Client: The target is a NADase-type glycan-binding domain-containing protein from Streptomyces, possibly just one domain of it: MNTAWSAARDHFAKRAQVTPDSAEASRSFDGHPPKVLFDKINNSWWGPGVSQSADGKWIEARFKEPTRLLDILITSGISTKASDLSEAALPHRMDAIIITADGKQTTRQITLDQVSGPQQRKFRAQNVVSVRFVIRSAFNVGADKQVSMAEIEFFTRAATSGT

The starting design is a 64-residue minibinder: MSPEERERIKAEMRRELEELRRAHPNPAEDGGFKAYIIYKHYKRALGTEDALELVKEVYPEVVA

A model of the two together, with the target as the first chain:
Amino acid sequence: MNTAWSAARDHFAKRAQVTPDSAEASRSFDGHPPKVLFDKINNSWWGPGVSQSADGKWIEARFKEPTRLLDILITSGISTKASDLSEAALPHRMDAIIITADGKQTTRQITLDQVSGPQQRKFRAQNVVSVRFVIRSAFNVGADKQVSMAEIEFFTRAATSGT
Amino acid sequence: MSPEERERIKAEMRRELEELRRAHPNPAEDGGFKAYIIYKHYKRALGTEDALELVKEVYPEVVA
Repeated sequence: MNTAWSAARDHFAKRAQVTPDSAEASRSFDGHPPKVLFDKINNSWWGPGVSQSADGKWIEARFKEPTRLLDILITSGISTKASDLSEAALPHRMDAIIITADGKQTTRQITLDQVSGPQQRKFRAQNVVSVRFVIRSAFNVGADKQVSMAEIEFFTRAATSGT
Repeated sequence: MSPEERERIKAEMRRELEELRRAHPNPAEDGGFKAYIIYKHYKRALGTEDALELVKEVYPEVVA
């Protein structure tokens, strides 16, 4: 039962999900902490609790051990539903600040589209201990809206199946 | 959901997987990861077993 499910997830494109050990943010809207981005519940969301583009606001994911990354999935807005997309401002560009086990820092730009559901981006890095996503611009900015994200998933190379 | 709606959703998923396999025939490249995204989207409506069965029917190489 769970084995069939796990095997299917482990073998899609030879990718395995990596869940961060912890997460923090520069600021969070009450009741919407950054950990909801990584709990695989698509109807919960994080936002910094500020209007406009939220330029400079950030989330940081930390991994328990140095981690190889290949891809990320980002779901913008408050849910995966297309009907909810207009309810929030959406991240457009973010800087991803990557810290590796040797203490080196690199920065990559992520550009997202104004769409519902997961957006895949190649995100190849070795020995990653943390990733900080810094918001730089947003779609759908409004006075009563905040930038929101529903989910972030990290992927590594799947190990050879134990079958 | 109604049986008609369920069959419509299955037909949509099947079409997306067929188009994916044609456009991305190498499961070790983008094909497998894009198949995971389609699977993740549709399992919410169809349940894990039915969604996975459709992936195996249309593009089995991505879950081998």

Where do the two meet?

Consultant: Mostly along the binder's second helix. Binder F33 lies against target A13, R15, D71, L73, Q120 and F155, and binder Y36 against F12, L73 and F155. The binder's A35, Y39, V55, V62 and V63 also gather around target F12. Binder K40 forms salt bridges with target E151 and E153, and binder R44 hydrogen-bonds to target T80. All structures and outcomes here are computed, with none measured in an assay.

Client: Each candidate makes replacements in the best design so far, beginning with this one. What does Y36M + I37L + V62E do?

Consultant: It is predicted to be damaging, and no reliable pose emerges. Y36 gives up the ring that lies against target F12, L73 and F155, and V62E puts a charge beside F12, while I37 only grazes target L73. Either of the first two could disrupt hydrophobic packing, but their effects cannot be separated.

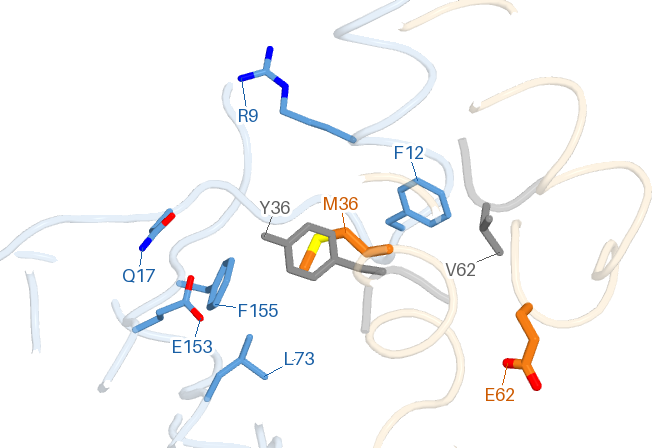
Y36M and V62E near target F12, L73 and F155, with old side chains gray, new ones orange and target residues blue. The close-ups each come from a single predicted structure, whose polar contacts are dashed; some don't hold up in repeat predictions, and the text doesn't count them.

Client: How about Y36D + R44T + V62I?

Consultant: Computed binding goes down, and the binder's placement becomes uncertain. Aspartate is short and charged, an unlikely match for the hydrophobic patch under Y36. The candidate also alters the residues touching target T80 and F12, so Y36D may not act alone.

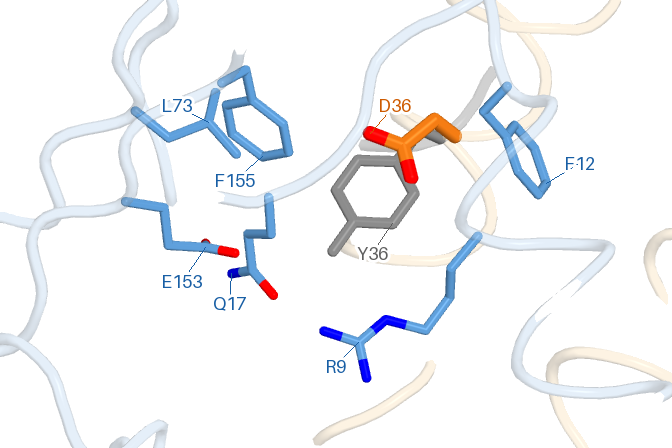
Y36D with target F12, L73 and F155.

Client: And Y36R by itself?

Consultant: The predicted effect is negative, again without a dependable pose. This isolates position 36. Arginine is long enough, but flexible and charged, and probably cannot substitute for tyrosine against target F12, L73 and F155.

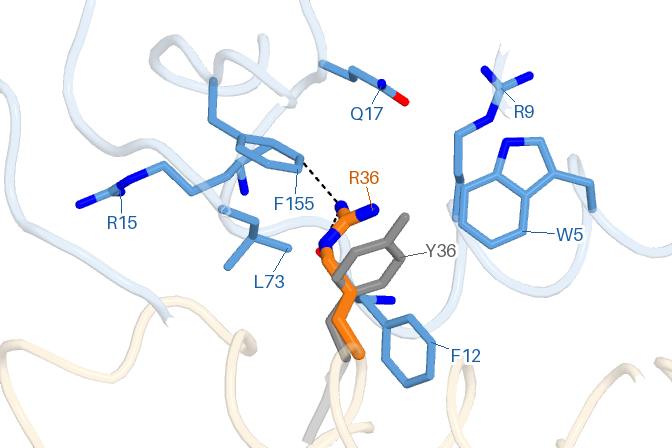
Y36R with target F12, R15, L73 and F155.

Client: What happens with E29R + G32E + T48R?

Consultant: That is a poorer predicted binder, with no convincing docked position. Binder E29 brushes target A13, G32 brushes F12 and A13, and T48 has no consistent partner, so lost contacts explain little. Arginine near the target's K14 and R15 might be repelled, or glutamate might not fit where glycine sits.

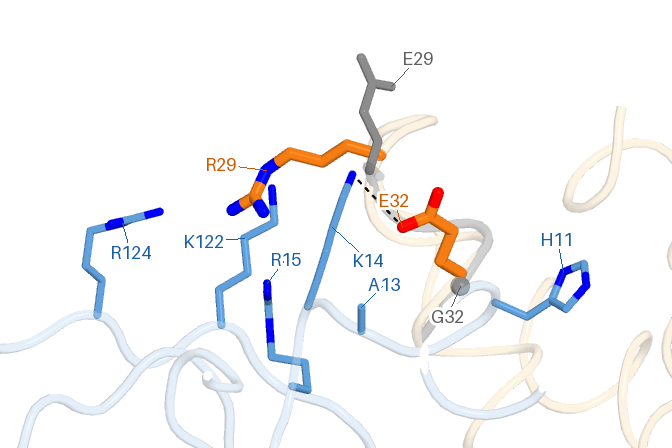
E29R and G32E near target A13, K14 and R15.

Client: What about E29Q + F33V + V63E?

Consultant: Computed binding falls, and the pose is unresolved. Valine is probably too small to fill the space F33 occupies between target R15, L73, Q120 and F155. V63E also brings a charge to target F12, and E29Q removes one near A13, so the cause may be shared.

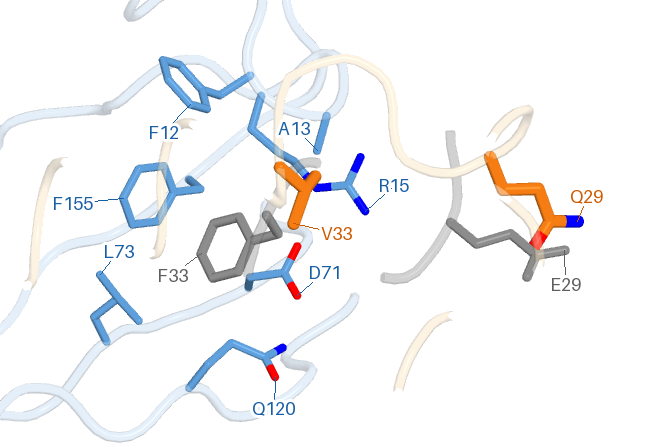
F33V and E29Q with target A13, R15, L73 and F155.

Client: How does I37E + L52H fare?

Consultant: It is predicted to be damaging, leaving no trustworthy pose. Binder I37 only skims target L73, as L52 does F12. Both trade a hydrophobic side chain for a polar one, which could disturb the interface's edge or the binder's own packing.

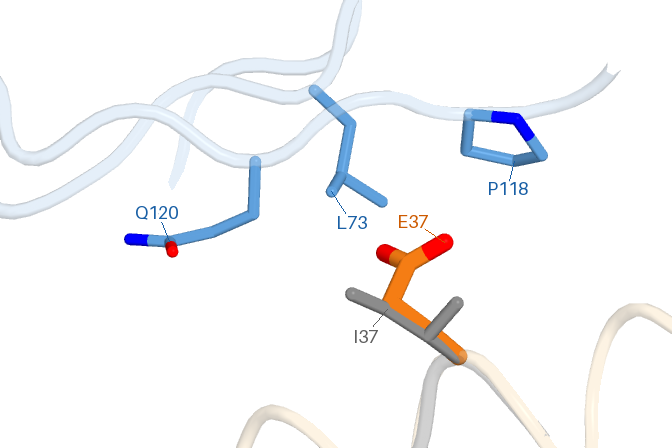
I37E with target L73, P118 and Q120.

Client: And V55I?

Consultant: It is predicted to be tolerated, with binding about the same. Isoleucine, in the third helix, rests on target F12 as valine does, although binder F33 loses touch with target L73. There seems to be room for the extra carbon but no benefit, so V55I is not kept here.

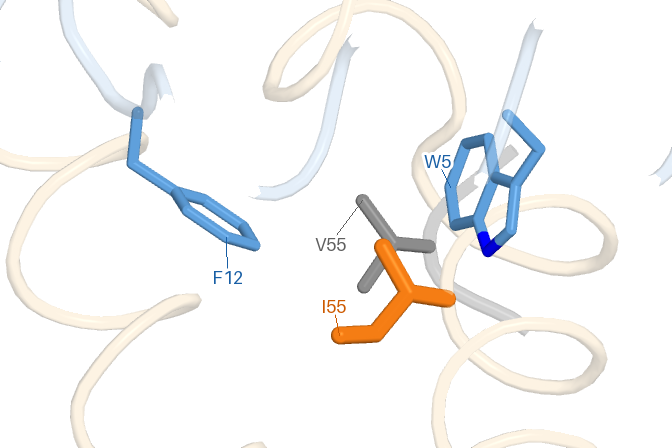
V55I with target W5 and F12.

Client: What does Y36F do?

Consultant: The predicted effect is negative, and the model cannot place the binder securely. The ring that meets target F12, L73 and F155 remains, so packing alone does not explain this. Only the hydroxyl is missing, which suggests a polar role for it, perhaps with nearby target Q17 or E153.

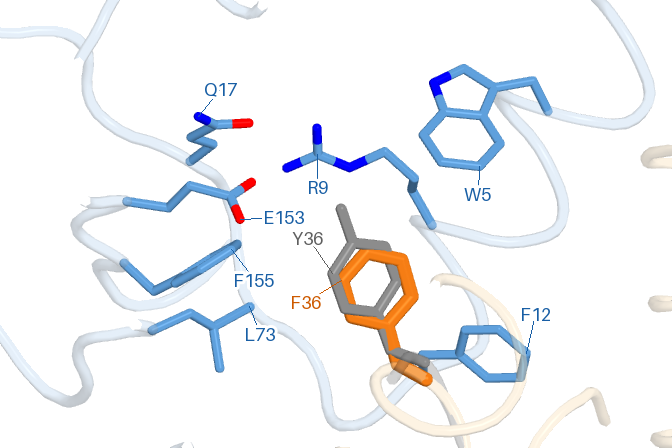
Y36F with target F12, Q17, E153 and F155.

Client: And A35G + Y36F + Y39T?

Consultant: This too is a poorer predicted binder with an uncertain pose. All three original residues touch target F12. Glycine and threonine offer it less surface and tend to weaken helices, but Y36F is unfavorable alone, so their share is unknown.

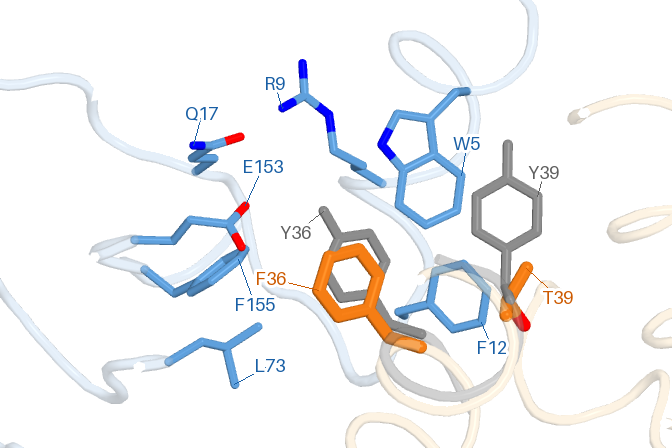
Y36F and Y39T with target W5, F12 and F155.

Client: What about F33H + T48V + L52W?

Consultant: Computed binding drops, with no settled pose. Histidine is smaller and more polar than F33 and may suit target L73 and F155 less well. Tryptophan adds considerable bulk where L52 just reaches target F12, and T48 has no regular contact to lose. None is isolated.

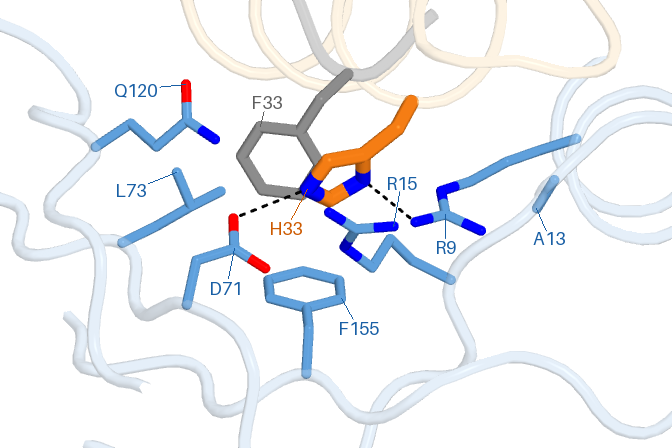
F33H with target R15, D71, L73 and F155.

Client: How does A28Q + R44Q turn out?

Consultant: It is predicted to be strongly advantageous, and becomes the best design so far. In the binder's loop, Q28 leans on target K14, where alanine has no steady partner. Q44 gives up arginine's hydrogen bond to target T80 and only brushes N42 and T80, while binder F33 loses contact with L73. These contacts hardly account for so large a gain. Removing a positive charge near target K81 may help, but neither replacement can take sole credit.

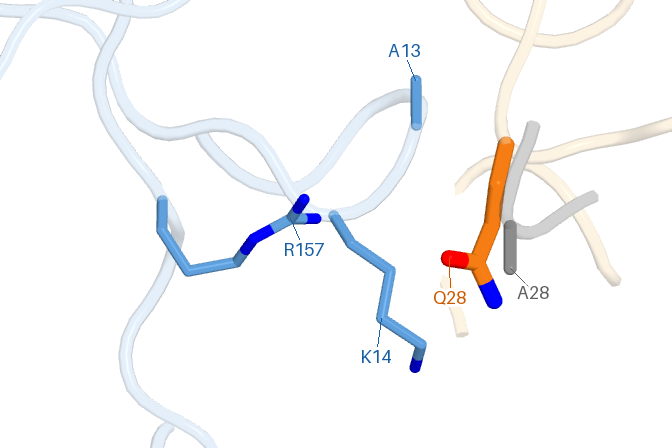
A28Q with target A13 and K14.

Client: From that design, what does Q28G + Y39F do?

Consultant: Computed binding goes down sharply. G28 loses the contact with target K14 and merely grazes A13. F39 keeps target F12 and adds W5, and binder F33 regains L73. Extra hydrophobic contact is evidently no guarantee, and this pair cannot show whether the loop change or the lost hydroxyl matters more.

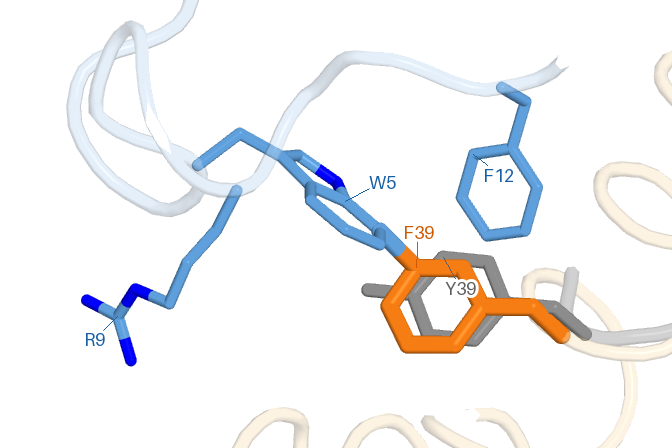
Y39F with target W5, R9 and F12.

Client: And L20A + T48I + V55I?

Consultant: The predicted effect is positive, and all three are carried forward. The pose shifts: position 55 moves from target F12 to W5, and I48 lightly touches N2 as well as M1. Position 20, in the first helix, stays off the interface. Binder D30 gains a salt bridge with target R15, and F33 picks up F12 and L73 while leaving A13. Binder Q28 and A35 lose their packing against target K14 and F12, respectively. Since V55I alone is neutral in the starting design, the gain may come from the combination reseating the binder.

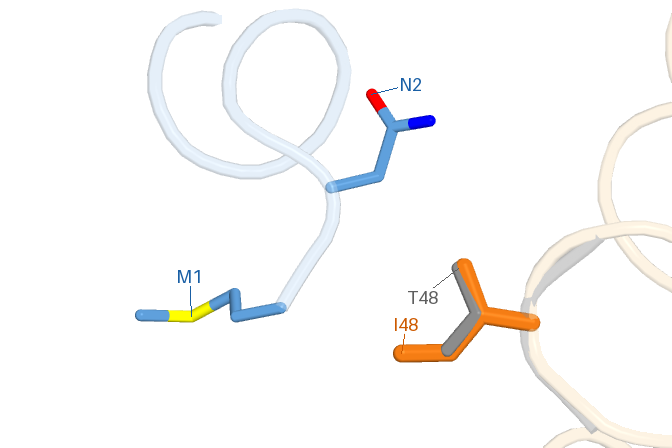
T48I with target M1 and N2.

Client: What happens with D30E + G32L + I37F?

Consultant: It is predicted to be severely damaging, and no credible pose remains. D30E lengthens the side chain paired with target R15. G32L adds bulk next to target F12, and I37F puts a ring where isoleucine now nestles against L73, P118 and Q120. Crowding is plausible, though its source is unclear.

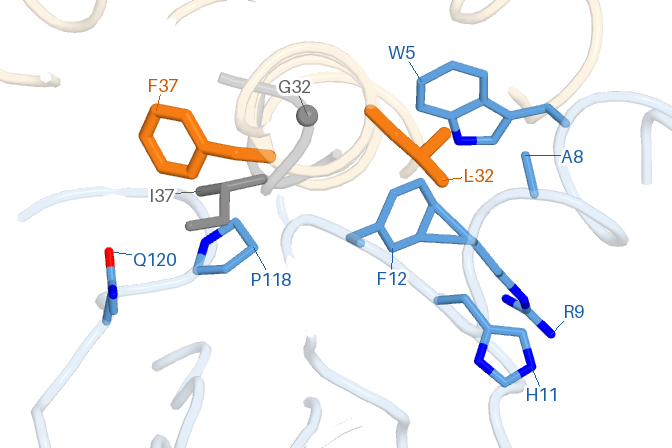
I37F and G32L with target F12, P118 and Q120.

Client: How about F33Y?

Consultant: That is a far poorer predicted binder, which cannot be placed reliably. F33 is surrounded by target F12, R15, D71, L73, Q120 and F155. An added hydroxyl probably lacks room there, or is buried without a suitable partner.

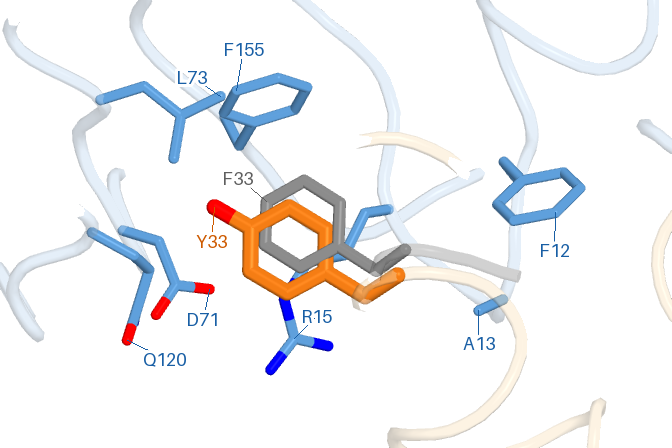
F33Y with target F12, R15, D71, L73, Q120 and F155.

Client: And K34E + Y39W + K43R?

Consultant: Computed binding falls steeply, and the pose moves. E34 loses lysine's hydrogen bond to target Q120, R43 loses a light contact with N42, and W39 reaches F12 as well as W5. Binder E29 takes over the salt bridge to target R15 from D30, and Q28 engages K14 and R15. Meanwhile binder F33 comes off target F12, and Y36 off W5. The new contacts apparently do not compensate for unsettling these central rings, whichever replacement is responsible.

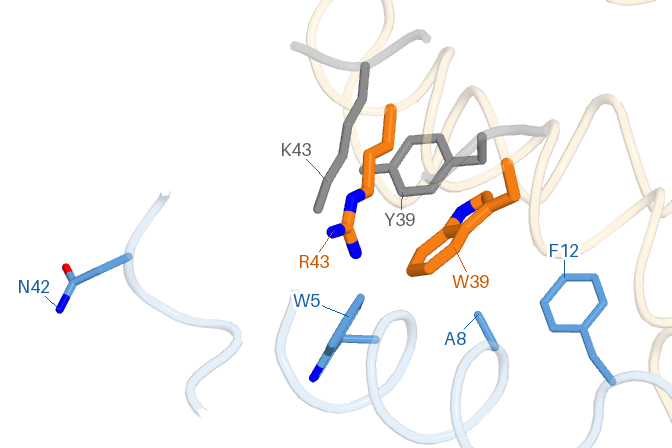
Y39W and K43R with target W5, F12 and N42.

Client: What does P27A do?

Consultant: The predicted effect is strongly negative, with no well-defined pose. P27 has no lasting target contact, so the interface offers no direct explanation. Proline restricts the backbone, and may hold the loop that positions D30 and leads into the second helix.

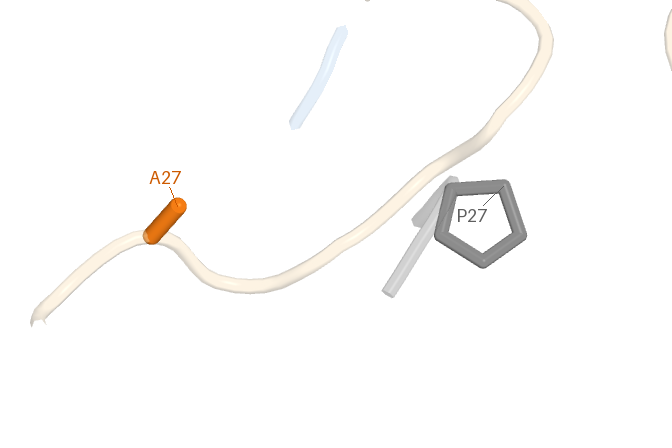
P27A in the binder, with no target residue close enough to be drawn.

Client: And Q28G on its own?

Consultant: It is predicted to be advantageous, and is kept. Glutamine and glycine both only skim target A13 and K14, so contacts do not explain the gain. Glycine may let the loop adopt a more comfortable backbone shape. This casts suspicion on Y39F in the earlier pair, although that candidate has a different background.

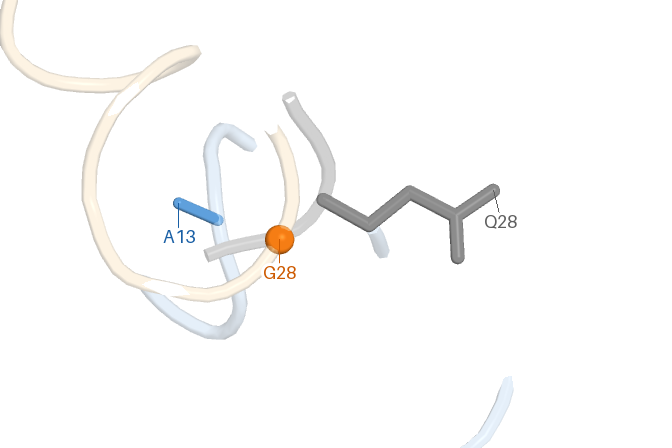
Q28G with target A13.

Client: What about F33Y + V63M?

Consultant: Computed binding goes down a long way, and the pose is again unreliable. Tyrosine enters the same site among target R15, L73 and F155, while methionine replaces a valine resting on W5. F33Y is already very unfavorable alone, so all we learn about V63M is that it does not rescue it.

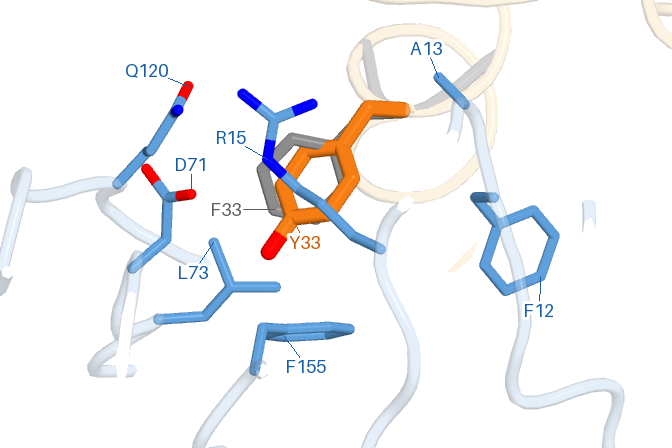
F33Y with target R15, D71, L73 and F155.

Client: Which design comes out best overall?

Consultant: The one carrying L20A + A28G + R44Q + T48I + V55I relative to the start. It is a far better predicted binder, with a confidently modelled interface: MSPEERERIKAEMRRELEEARRAHPNPGEDGGFKAYIIYKHYKQALGIEDALELIKEVYPEVVA

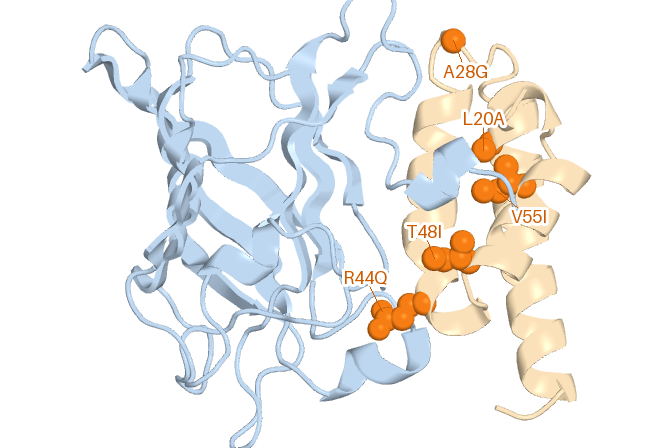
The whole final complex, with the target pale blue, the binder pale orange and side chains that differ from the start as orange spheres.

Client: So what does this target want from a binder?

Consultant: The predictions favor two particular rings on the second helix. Binder position 33 needs phenylalanine, set among target F12, R15, L73, Q120 and F155. Position 36 needs tyrosine, which covers target F12, L73 and F155 and, in the final model, hydrogen-bonds to Q17 and E153. Adding a hydroxyl at 33 or removing it at 36 each lowers computed binding.

Around them, the model favors hydrophobic side chains: binder I37 against target L73 and P118, and binder Y39, L52, I55 and V63 against target W5. Charges are complementary, with binder E29 and D30 meeting target K14 and R15, and binder K40 meeting E151 and E153. Binder K34 hydrogen-bonds to target Q120, H41 to S116 and T80, and Q44 to T80, while Q44 and A45 rest against K81. These supporting roles come from the modelled contacts and from combined replacements, so they are less certain.

In the binder's loop, the predictions favor proline at 27 and glycine at 28. They argue against replacing P27, F33 or Y36 and, more tentatively, against adding bulk at 32 or putting charges on the hydrophobic contacts.